Researcher: The target is an alphaproteobacterial cytochrome c: MHAHGAGDQTVGIDPADVVIPPLEGAQAYGARVFAAKCVACHGELLTGVEGAGPPLLHDFYVPGHHSDGAIEAAVRRGAQAHHWPFGDMPAVKGLTGADIAAVIGYIRSVQQANGIR

The starting binder is an antibody Fv: VH: DVQLQESGPSLVKPSQTLSLTCSVTGDSITRDLWSWIRKFPGNRLEYMGYVNFFGEINYNPSLKSRISITRDTSKNQYYLDLNSVTTEDTATYYCANVPDFYWGQGTLVTVSA VL: DIVLTQSPATLSVTPGNSVSLSCRASQSISRYLHWYQQKSHESPRLLIKFASTLESGIPSRFSGSGSGTDFTLSINSVETEDFGMYFCQQDYDQQFTFGGGTKLEIK

Computed backbone of the complex, before any changes:
Amino acid sequence: MHAHGAGDQTVGIDPADVVIPPLEGAQAYGARVFAAKCVACHGELLTGVEGAGPPLLHDFYVPGHHSDGAIEAAVRRGAQAHHWPFGDMPAVKGLTGADIAAVIGYIRSVQQANGIR
Amino acid sequence: DVQLQESGPSLVKPSQTLSLTCSVTGDSITRDLWSWIRKFPGNRLEYMGYVNFFGEINYNPSLKSRISITRDTSKNQYYLDLNSVTTEDTATYYCANVPDFYWGQGTLVTVSA
Amino acid sequence: DIVLTQSPATLSVTPGNSVSLSCRASQSISRYLHWYQQKSHESPRLLIKFASTLESGIPSRFSGSGSGTDFTLSINSVETEDFGMYFCQQDYDQQFTFGGGTKLEIK
Repeated sequence: MHAHGAGDQTVGIDPADVVIPPLEGAQAYGARVFAAKCVACHGELLTGVEGAGPPLLHDFYVPGHHSDGAIEAAVRRGAQAHHWPFGDMPAVKGLTGADIAAVIGYIRSVQQANGIR
Repeated sequence: DVQLQESGPSLVKPSQTLSLTCSVTGDSITRDLWSWIRKFPGNRLEYMGYVNFFGEINYNPSLKSRISITRDTSKNQYYLDLNSVTTEDTATYYCANVPDFYWGQGTLVTVSA
Repeated sequence: DIVLTQSPATLSVTPGNSVSLSCRASQSISRYLHWYQQKSHESPRLLIKFASTLESGIPSRFSGSGSGTDFTLSINSVETEDFGMYFCQQDYDQQFTFGGGTKLEIK
């Protein structure tokens, strides 16, 4: 997915420029959970999937706009489409609280490595 | 609609293995987390274990020497084996999709000589 | 593992009055605390998920509050159909646990 769609606010960082930091422990586990449950809509590099879901490497998802609790709520209960043309995000099944915390930690570590704060 | 149904014996002798099947309809067991929970006669609930979407197993530590949970994705079923039962294992056994909040009707298993 | 302590063990109430049930976790579990009702010979019935979210189809007289370690289930104007056992359950970590239960009975 290209990061540079002309005039398209759904475009985040160019996938070619994404840095995945070294991951250990809960963050590495979070990457596994993300790959199994989130990648189809948000992309392997968190840059989104056209027609399916928005980029997570985007200033909209910094902690000041979307807290960890807001992400947790979206995973558990789904989210209505407010900022993106992709439709509602469905609730994600099968995740414990520890799984969700690990996924959020992974997302935040990738955001930090790519200057999303 | 997700539905879970327990099946297996209602009477098991001490020292034998209690074996139960959970049949799942309305969702694939490969995409969710599937648990076994039991209720003792005194109304205490005990989480026993689960198999997750990776096929990875988690057991209650108090049971880990005696419990086995497996699944058969082609039949959309998952299973409980509890070895070396005693009368203290008499309980109603539930299969459940926790954390997504679907429960079977439960099956009473009595352990008696 | 995470211990959930429910109090009181038994709560006697006259229909029409309101009650609160407590669940305390041995460590923070964020909002990963769920409340169930179980009547004799029935499967547990989910009432409240994620500490405070009312499950669809559950009467609005039920509500939940709390986060971290201290959680409360409130029943405003108890009805005769509300008597039975109430359990809290956590799925914050992989070792799910239940509280010991509160029996709600007619006074």

Where does it sit?

Modeller: Across helical residues from Tyr29 to Lys37, Glu72 and Arg76, and the Lys93–Thr96 loop leading into the helix at Gly97. Target residues have no prefix, H: and L: mark the heavy and light chains, and numbering is sequential along each chain. All structures and changes in binding here are computed, not measured. Each mutant is compared with the reference, the best design so far.

Researcher: In CDR-H2, H:Phe54 lies against Arg32, Val33 and Ala36, while H:Ile57 has no steady contact. Does H:p.Phe54Asp with H:p.Ile57Thr push predicted affinity up or down?

Modeller: Far down, and no reliable pose emerges. Putting a charge against a largely nonpolar patch may be responsible, but the replacements are not separated.

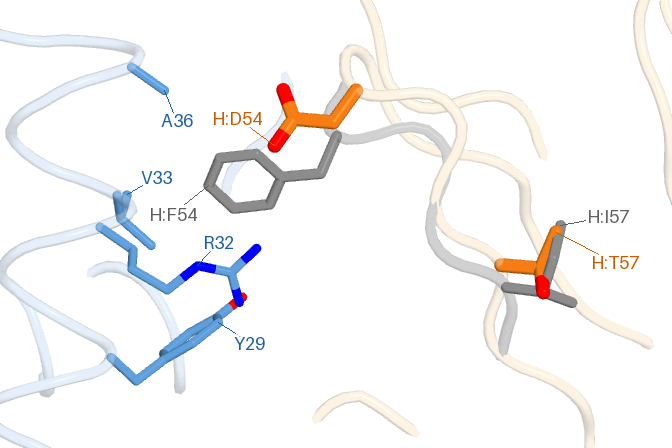
H:p.Phe54Asp and H:p.Ile57Thr on the earlier pose near Tyr29, Arg32, Val33 and Ala36, with old side chains gray, new ones orange and target residues blue. Throughout, dashed lines are the polar contacts of just the one model drawn; a bond that most other predictions lack is treated as absent in the text.

Researcher: H:Phe53 rests on Ala36, Lys37 and Leu95, and L:Phe50 in CDR-L2 on Arg76. Does H:p.Phe53Asp with L:p.Phe50Trp impair modelled binding?

Modeller: Yes, severely, leaving no trustworthy pose. Aspartate may be costly to bury, or tryptophan too bulky; this pair cannot tell us which.

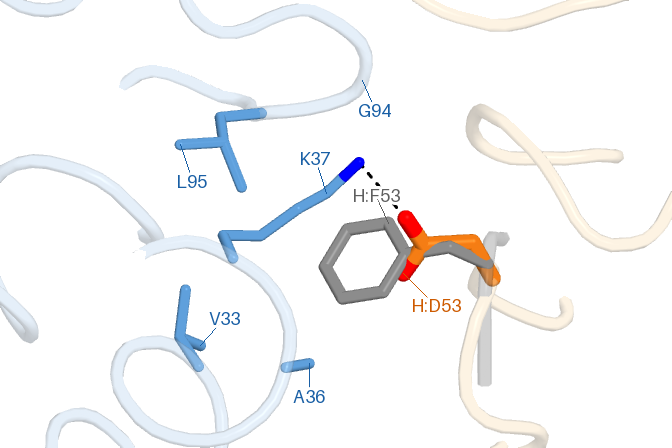
H:p.Phe53Asp with Val33, Ala36, Lys37, Gly94 and Leu95.

Researcher: Back to H:Phe54, on Arg32, Val33 and Ala36. Give me a call on H:p.Phe54Met: keep, cut, or indifferent?

Modeller: Indifferent; predicted binding is about flat. Methionine covers the same residues, suggesting that hydrophobic bulk suffices without a ring.

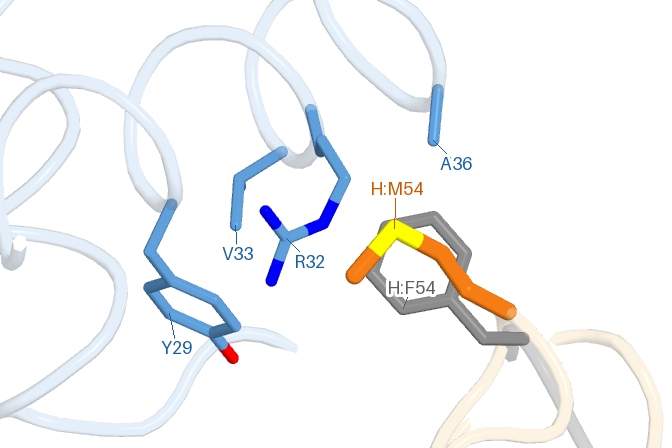
H:p.Phe54Met with Tyr29, Arg32, Val33 and Ala36.

Researcher: H:Asp32 in CDR-H1 touches Lys93 and hydrogen-bonds to the Gly94 backbone. Would H:p.Asp32Leu be expected to lose grip?

Modeller: Yes, its predicted grip loosens greatly, and its placement becomes uncertain. Leucine's side chain cannot hydrogen-bond, so it probably leaves a polar backbone group without a partner.

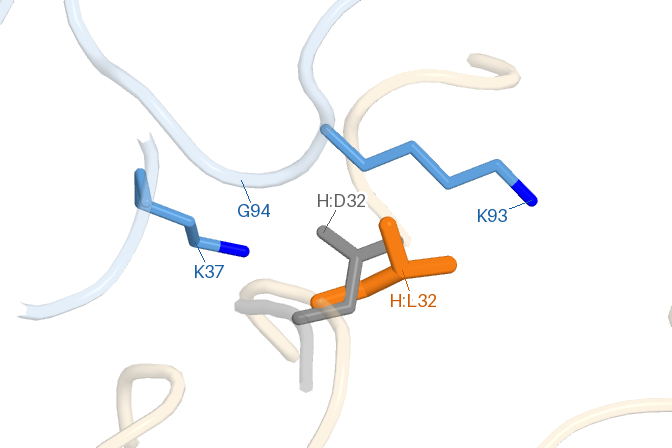
H:p.Asp32Leu on the earlier pose, with Lys37, Lys93 and Gly94.

Researcher: Again take H:Phe53, on Ala36, Lys37 and Leu95, and L:Phe50, on Arg76. Does H:p.Phe53Arg with L:p.Phe50Tyr weaken or strengthen the computed association?

Modeller: Neither, appreciably. H:Arg53 hydrogen-bonds to the Gly94 backbone and forms a salt bridge with Asp99. L:Tyr50 stays on Arg76 and bonds to the Leu95 backbone. Nearby contacts rearrange, with H:Arg31 and H:Asp32 losing their bonds to Lys37 and Gly94. Gains and losses may cancel, and the reference stands.

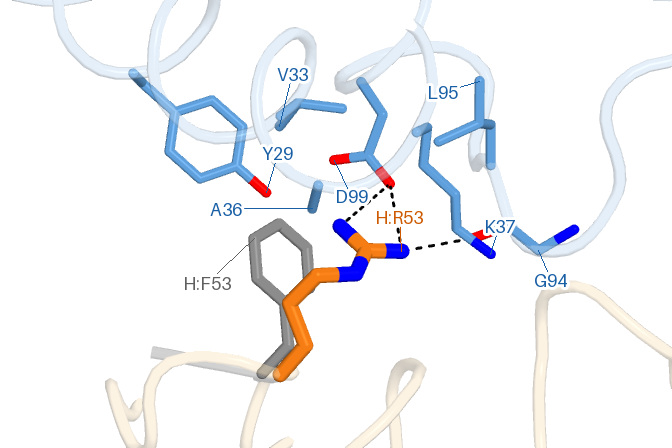
H:p.Phe53Arg, with the old binder laid onto the new pose, near Lys37, Gly94, Leu95 and Asp99.

Researcher: Classify H:p.Phe53Glu alone, replacing that ring on Ala36, Lys37 and Leu95, as affinity-enhancing, affinity-reducing or neutral.

Modeller: Strongly affinity-reducing in the prediction, with no dependable pose. Both mutants with an acid here fare badly, unlike the one with arginine. Lost packing plus repulsion from Asp99 could explain that.

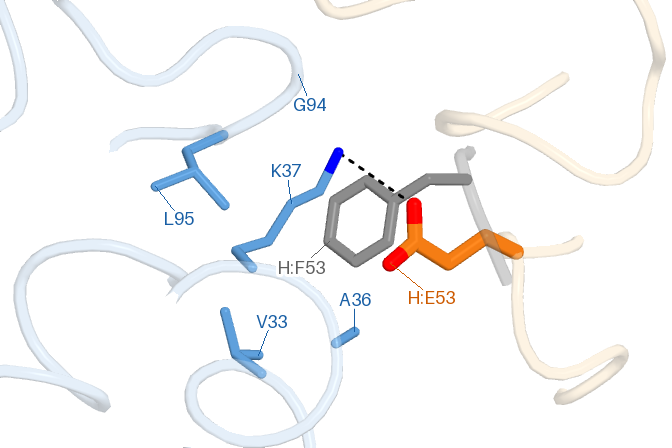
H:p.Phe53Glu with Val33, Ala36, Lys37, Gly94 and Leu95.

Researcher: H:Pro99 in CDR-H3 only grazes Arg76, Gly94 and Leu95. I'd welcome your opinion on whether H:p.Pro99Ile moves affinity up or down.

Modeller: Up, by prediction. Isoleucine settles against Gly94, Leu95 and Thr96, probably filling space that proline leaves open. This mutant becomes the reference.

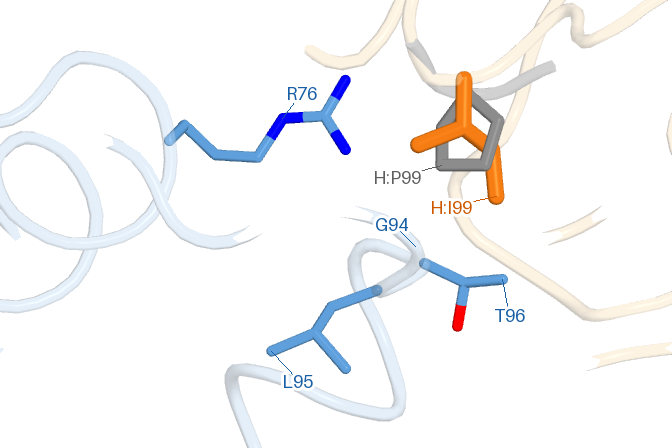
H:p.Pro99Ile with Arg76, Gly94, Leu95 and Thr96.

Researcher: H:Leu33 in CDR-H1 now just brushes Gly94 and Thr96, as L:Gln94 in CDR-L3 does Asp99. Does H:p.Leu33Ser with L:p.Gln94Arg impair binding?

Modeller: No, predicted binding improves, and both carry forward. H:Ser33 hydrogen-bonds to the Gly94 backbone, L:Arg94 scarcely reaches Thr96, and H:Ile99 loses its Thr96 contact. The new bond is a plausible cause, but neither replacement is isolated.

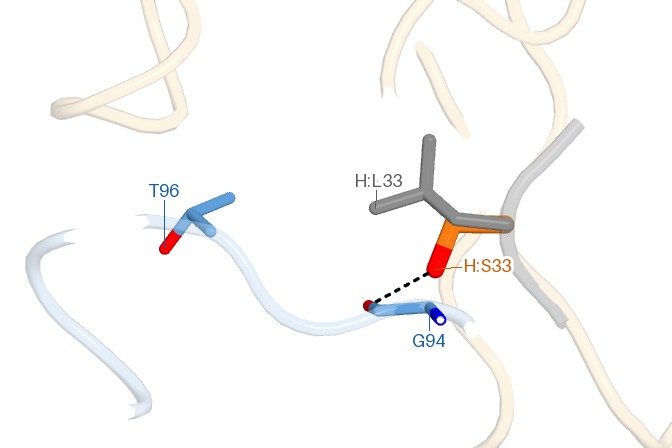
H:p.Leu33Ser with Gly94 and Thr96.

Researcher: H:Asp100 in CDR-H3 touches Lys93 and bonds to the Gly94 backbone. L:Tyr32 in CDR-L1 hydrogen-bonds to Glu72 and lies against it, Arg76, Gly97 and Ile100. Keep, cut, or indifferent on H:p.Asp100Asn with L:p.Tyr32Phe?

Modeller: Cut; modelled binding worsens. H:Asn100 makes only glancing contact with Lys93 and Gly94, while L:Phe32 retains the packing but loses the Glu72 bond. Either loss could matter.

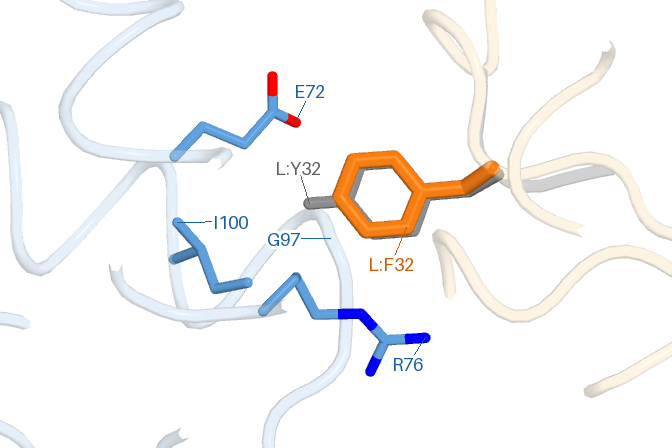
L:p.Tyr32Phe with Glu72, Arg76, Gly97 and Ile100.

Researcher: L:Tyr92 in CDR-L3 bonds to Thr96 through a backbone group, and both covers Gly97 and Ala98 and pairs with them backbone to backbone. Would L:p.Tyr92Asp lose grip?

Modeller: No, its predicted grip stays about the same. Only the backbone bonds to Gly97 and Ala98 remain, suggesting that the main chain matters more here than the ring. The reference keeps tyrosine.

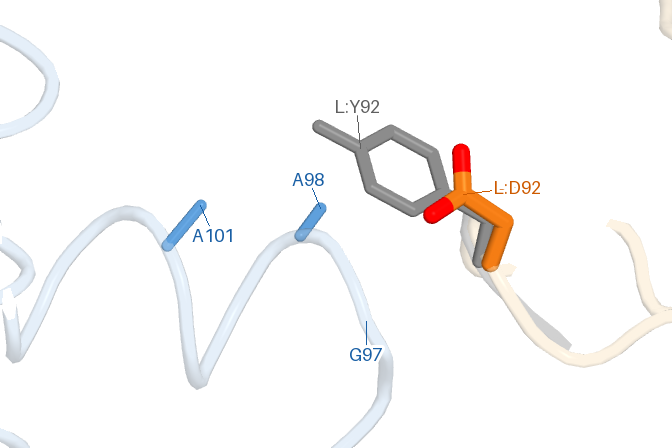
L:p.Tyr92Asp with Gly97, Ala98 and Ala101.

Researcher: Does H:p.Asp100Asn alone, changing the residue that meets Lys93 and bonds to Gly94, weaken or strengthen the association?

Modeller: Weakens it, in the prediction. Asparagine again skims both residues without the hydrogen bond. Its shape resembles aspartate's, so the charge probably matters beside Lys93. This replacement could account for the earlier pair's decline, leaving the value of the L:Tyr32 hydroxyl unresolved.

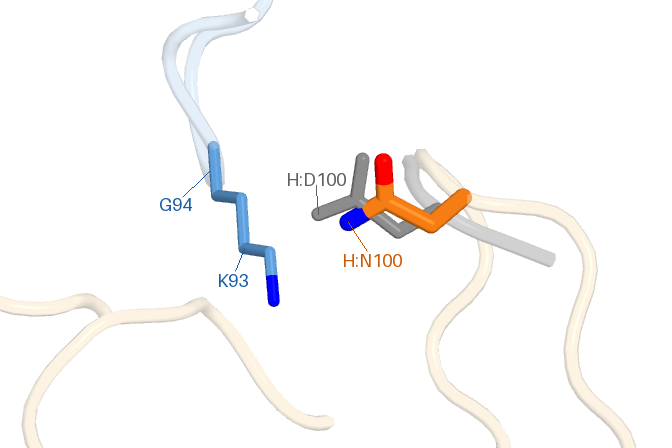
H:p.Asp100Asn with Lys93 and Gly94.

Researcher: H:Val98 in CDR-H3 has no lasting target contact, and L:Tyr92 meets Thr96, Gly97 and Ala98. How would you classify H:p.Val98Leu with L:p.Tyr92Asp?

Modeller: Computed as roughly neutral, so neither is retained. H:Leu98 also stays clear of the target, and L:Asp92 again holds the backbone bonds. Extra bulk away from the contact surface seems to add nothing.

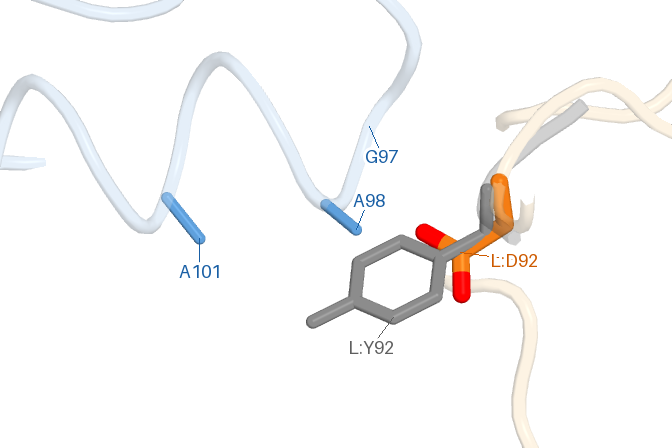
L:p.Tyr92Asp in the double mutant, with Gly97, Ala98 and Ala101.

Researcher: L:Asp91 in CDR-L3 starts out with a salt bridge to Arg76, but in the current reference has only its backbone bond to Gly97. Does L:p.Asp91Ser push affinity up or down?

Modeller: Up, as modelled, making this the new reference. The backbone bond persists and H:Ile99 regains Thr96, although L:Arg31 now sits near the like-charged Arg76. The contacts do not clearly explain the gain; perhaps an unpaired carboxylate is costly at the interface.

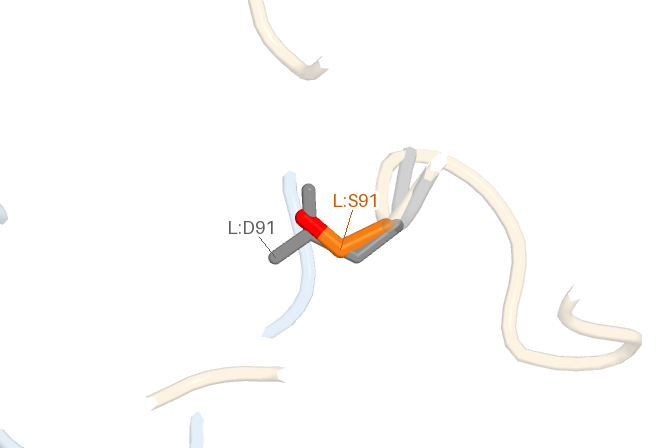
L:p.Asp91Ser, with no target residue close enough to be drawn.

Researcher: H:Glu56 in CDR-H2 forms a salt bridge with Arg32. Does H:p.Glu56Asp impair binding?

Modeller: No; predicted binding is essentially intact. The shorter acid still reaches Arg32, and H:Asn52 gains a hydrogen bond to Tyr29 without evident benefit. Length seems unimportant, and glutamate stays.

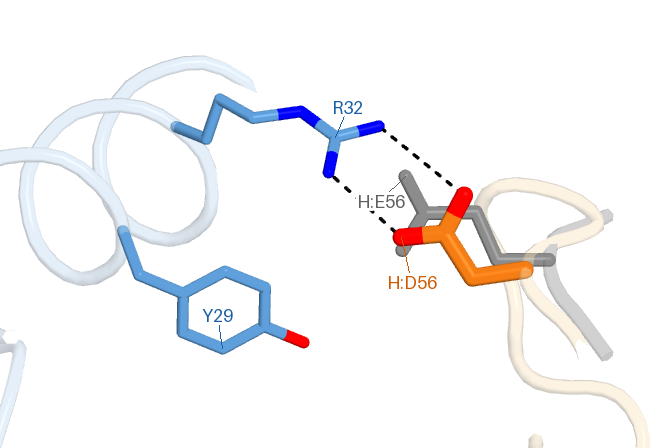
H:p.Glu56Asp with Tyr29 and Arg32.

Researcher: And H:p.Glu56Phe, at that same partner of Arg32: keep, cut, or indifferent?

Modeller: Indifferent; computed binding hardly moves, and the reference is unchanged. The salt bridge goes, the ring leans on Tyr29, and H:Asn52 again bonds to Tyr29. Either the bridge contributes little or these contacts compensate.

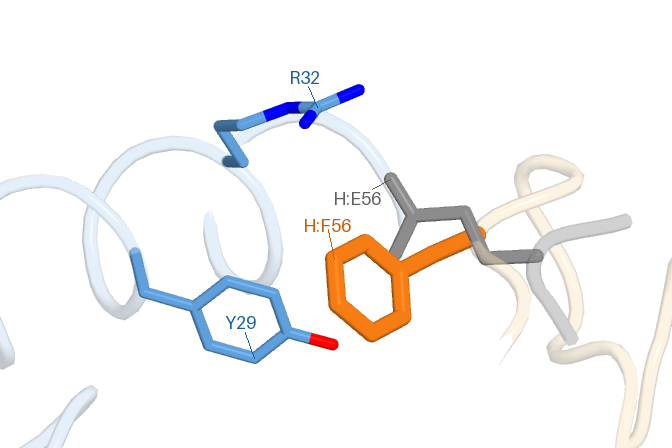
H:p.Glu56Phe with Tyr29 and Arg32.

Researcher: H:Phe53 now nestles among Val33, Ala36, Lys37, Gly94 and Leu95. L:Tyr32 bonds to Glu72 and also covers Arg76, Gly97 and Ile100. Would H:p.Phe53Leu with L:p.Tyr32Ala lose grip?

Modeller: Yes, its predicted grip loosens sharply. The pose shifts, H:Leu53 only brushes Lys37, Gly94 and Leu95, L:Ala32 has no stable contact, and H:Arg31 loses its bond to Lys37. Shrinking both side chains probably removes too much packing, though their shares are unknown.

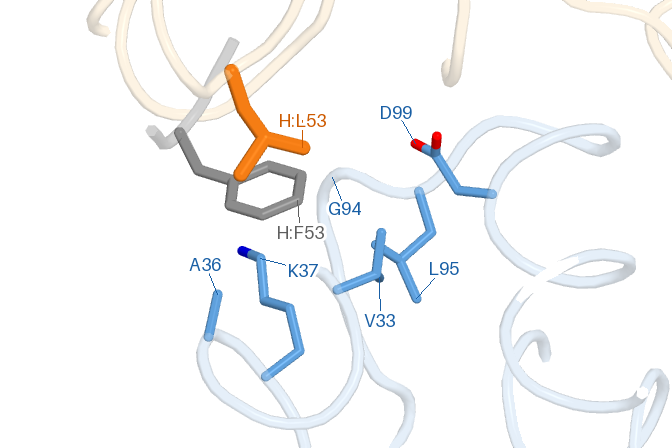
H:p.Phe53Leu with Val33, Ala36, Lys37, Gly94, Leu95 and Asp99.

Researcher: Which design comes out best overall?

Modeller: The one carrying H:p.Pro99Ile, H:p.Leu33Ser, L:p.Gln94Arg and L:p.Asp91Ser. It is predicted to bind far better than the start, with a confidently modelled interface.

Its sequence is: VH: DVQLQESGPSLVKPSQTLSLTCSVTGDSITRDSWSWIRKFPGNRLEYMGYVNFFGEINYNPSLKSRISITRDTSKNQYYLDLNSVTTEDTATYYCANVIDFYWGQGTLVTVSA VL: DIVLTQSPATLSVTPGNSVSLSCRASQSISRYLHWYQQKSHESPRLLIKFASTLESGIPSRFSGSGSGTDFTLSINSVETEDFGMYFCQQSYDRQFTFGGGTKLEIK

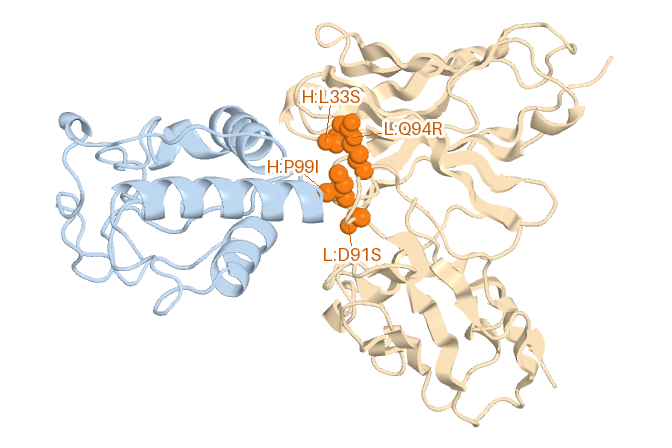
The final complex, with the target pale blue, the binder pale orange and side chains that differ from the start as orange spheres.

Researcher: What does this target want from a binder?

Modeller: The predictions favor surrounding the Lys93–Thr96 loop. H:Asp32 and H:Asp100 bond to the Gly94 backbone, and hydrophobic H:Ile99 fits against the loop. H:Ser33 adds another bond, though its gain is seen only together with L:Arg94.

On the neighbouring helix, they favor hydrophobic bulk: phenylalanine at H:53, and phenylalanine or methionine at H:54. Arginine at H:53 is tolerated alongside L:Tyr50. In the light chain, the ring at L:32 covers Glu72, Arg76 and Ile100, while L:91 and L:92 hold the helix start through their backbones, with serine preferred to aspartate at L:91. H:56 and L:92 accept quite different side chains.

They argue against leucine at H:32, asparagine at H:100 and glutamate at H:53. On evidence from paired replacements only, they also disfavor aspartate at H:53 or H:54, and shrinking H:53 and L:32 together.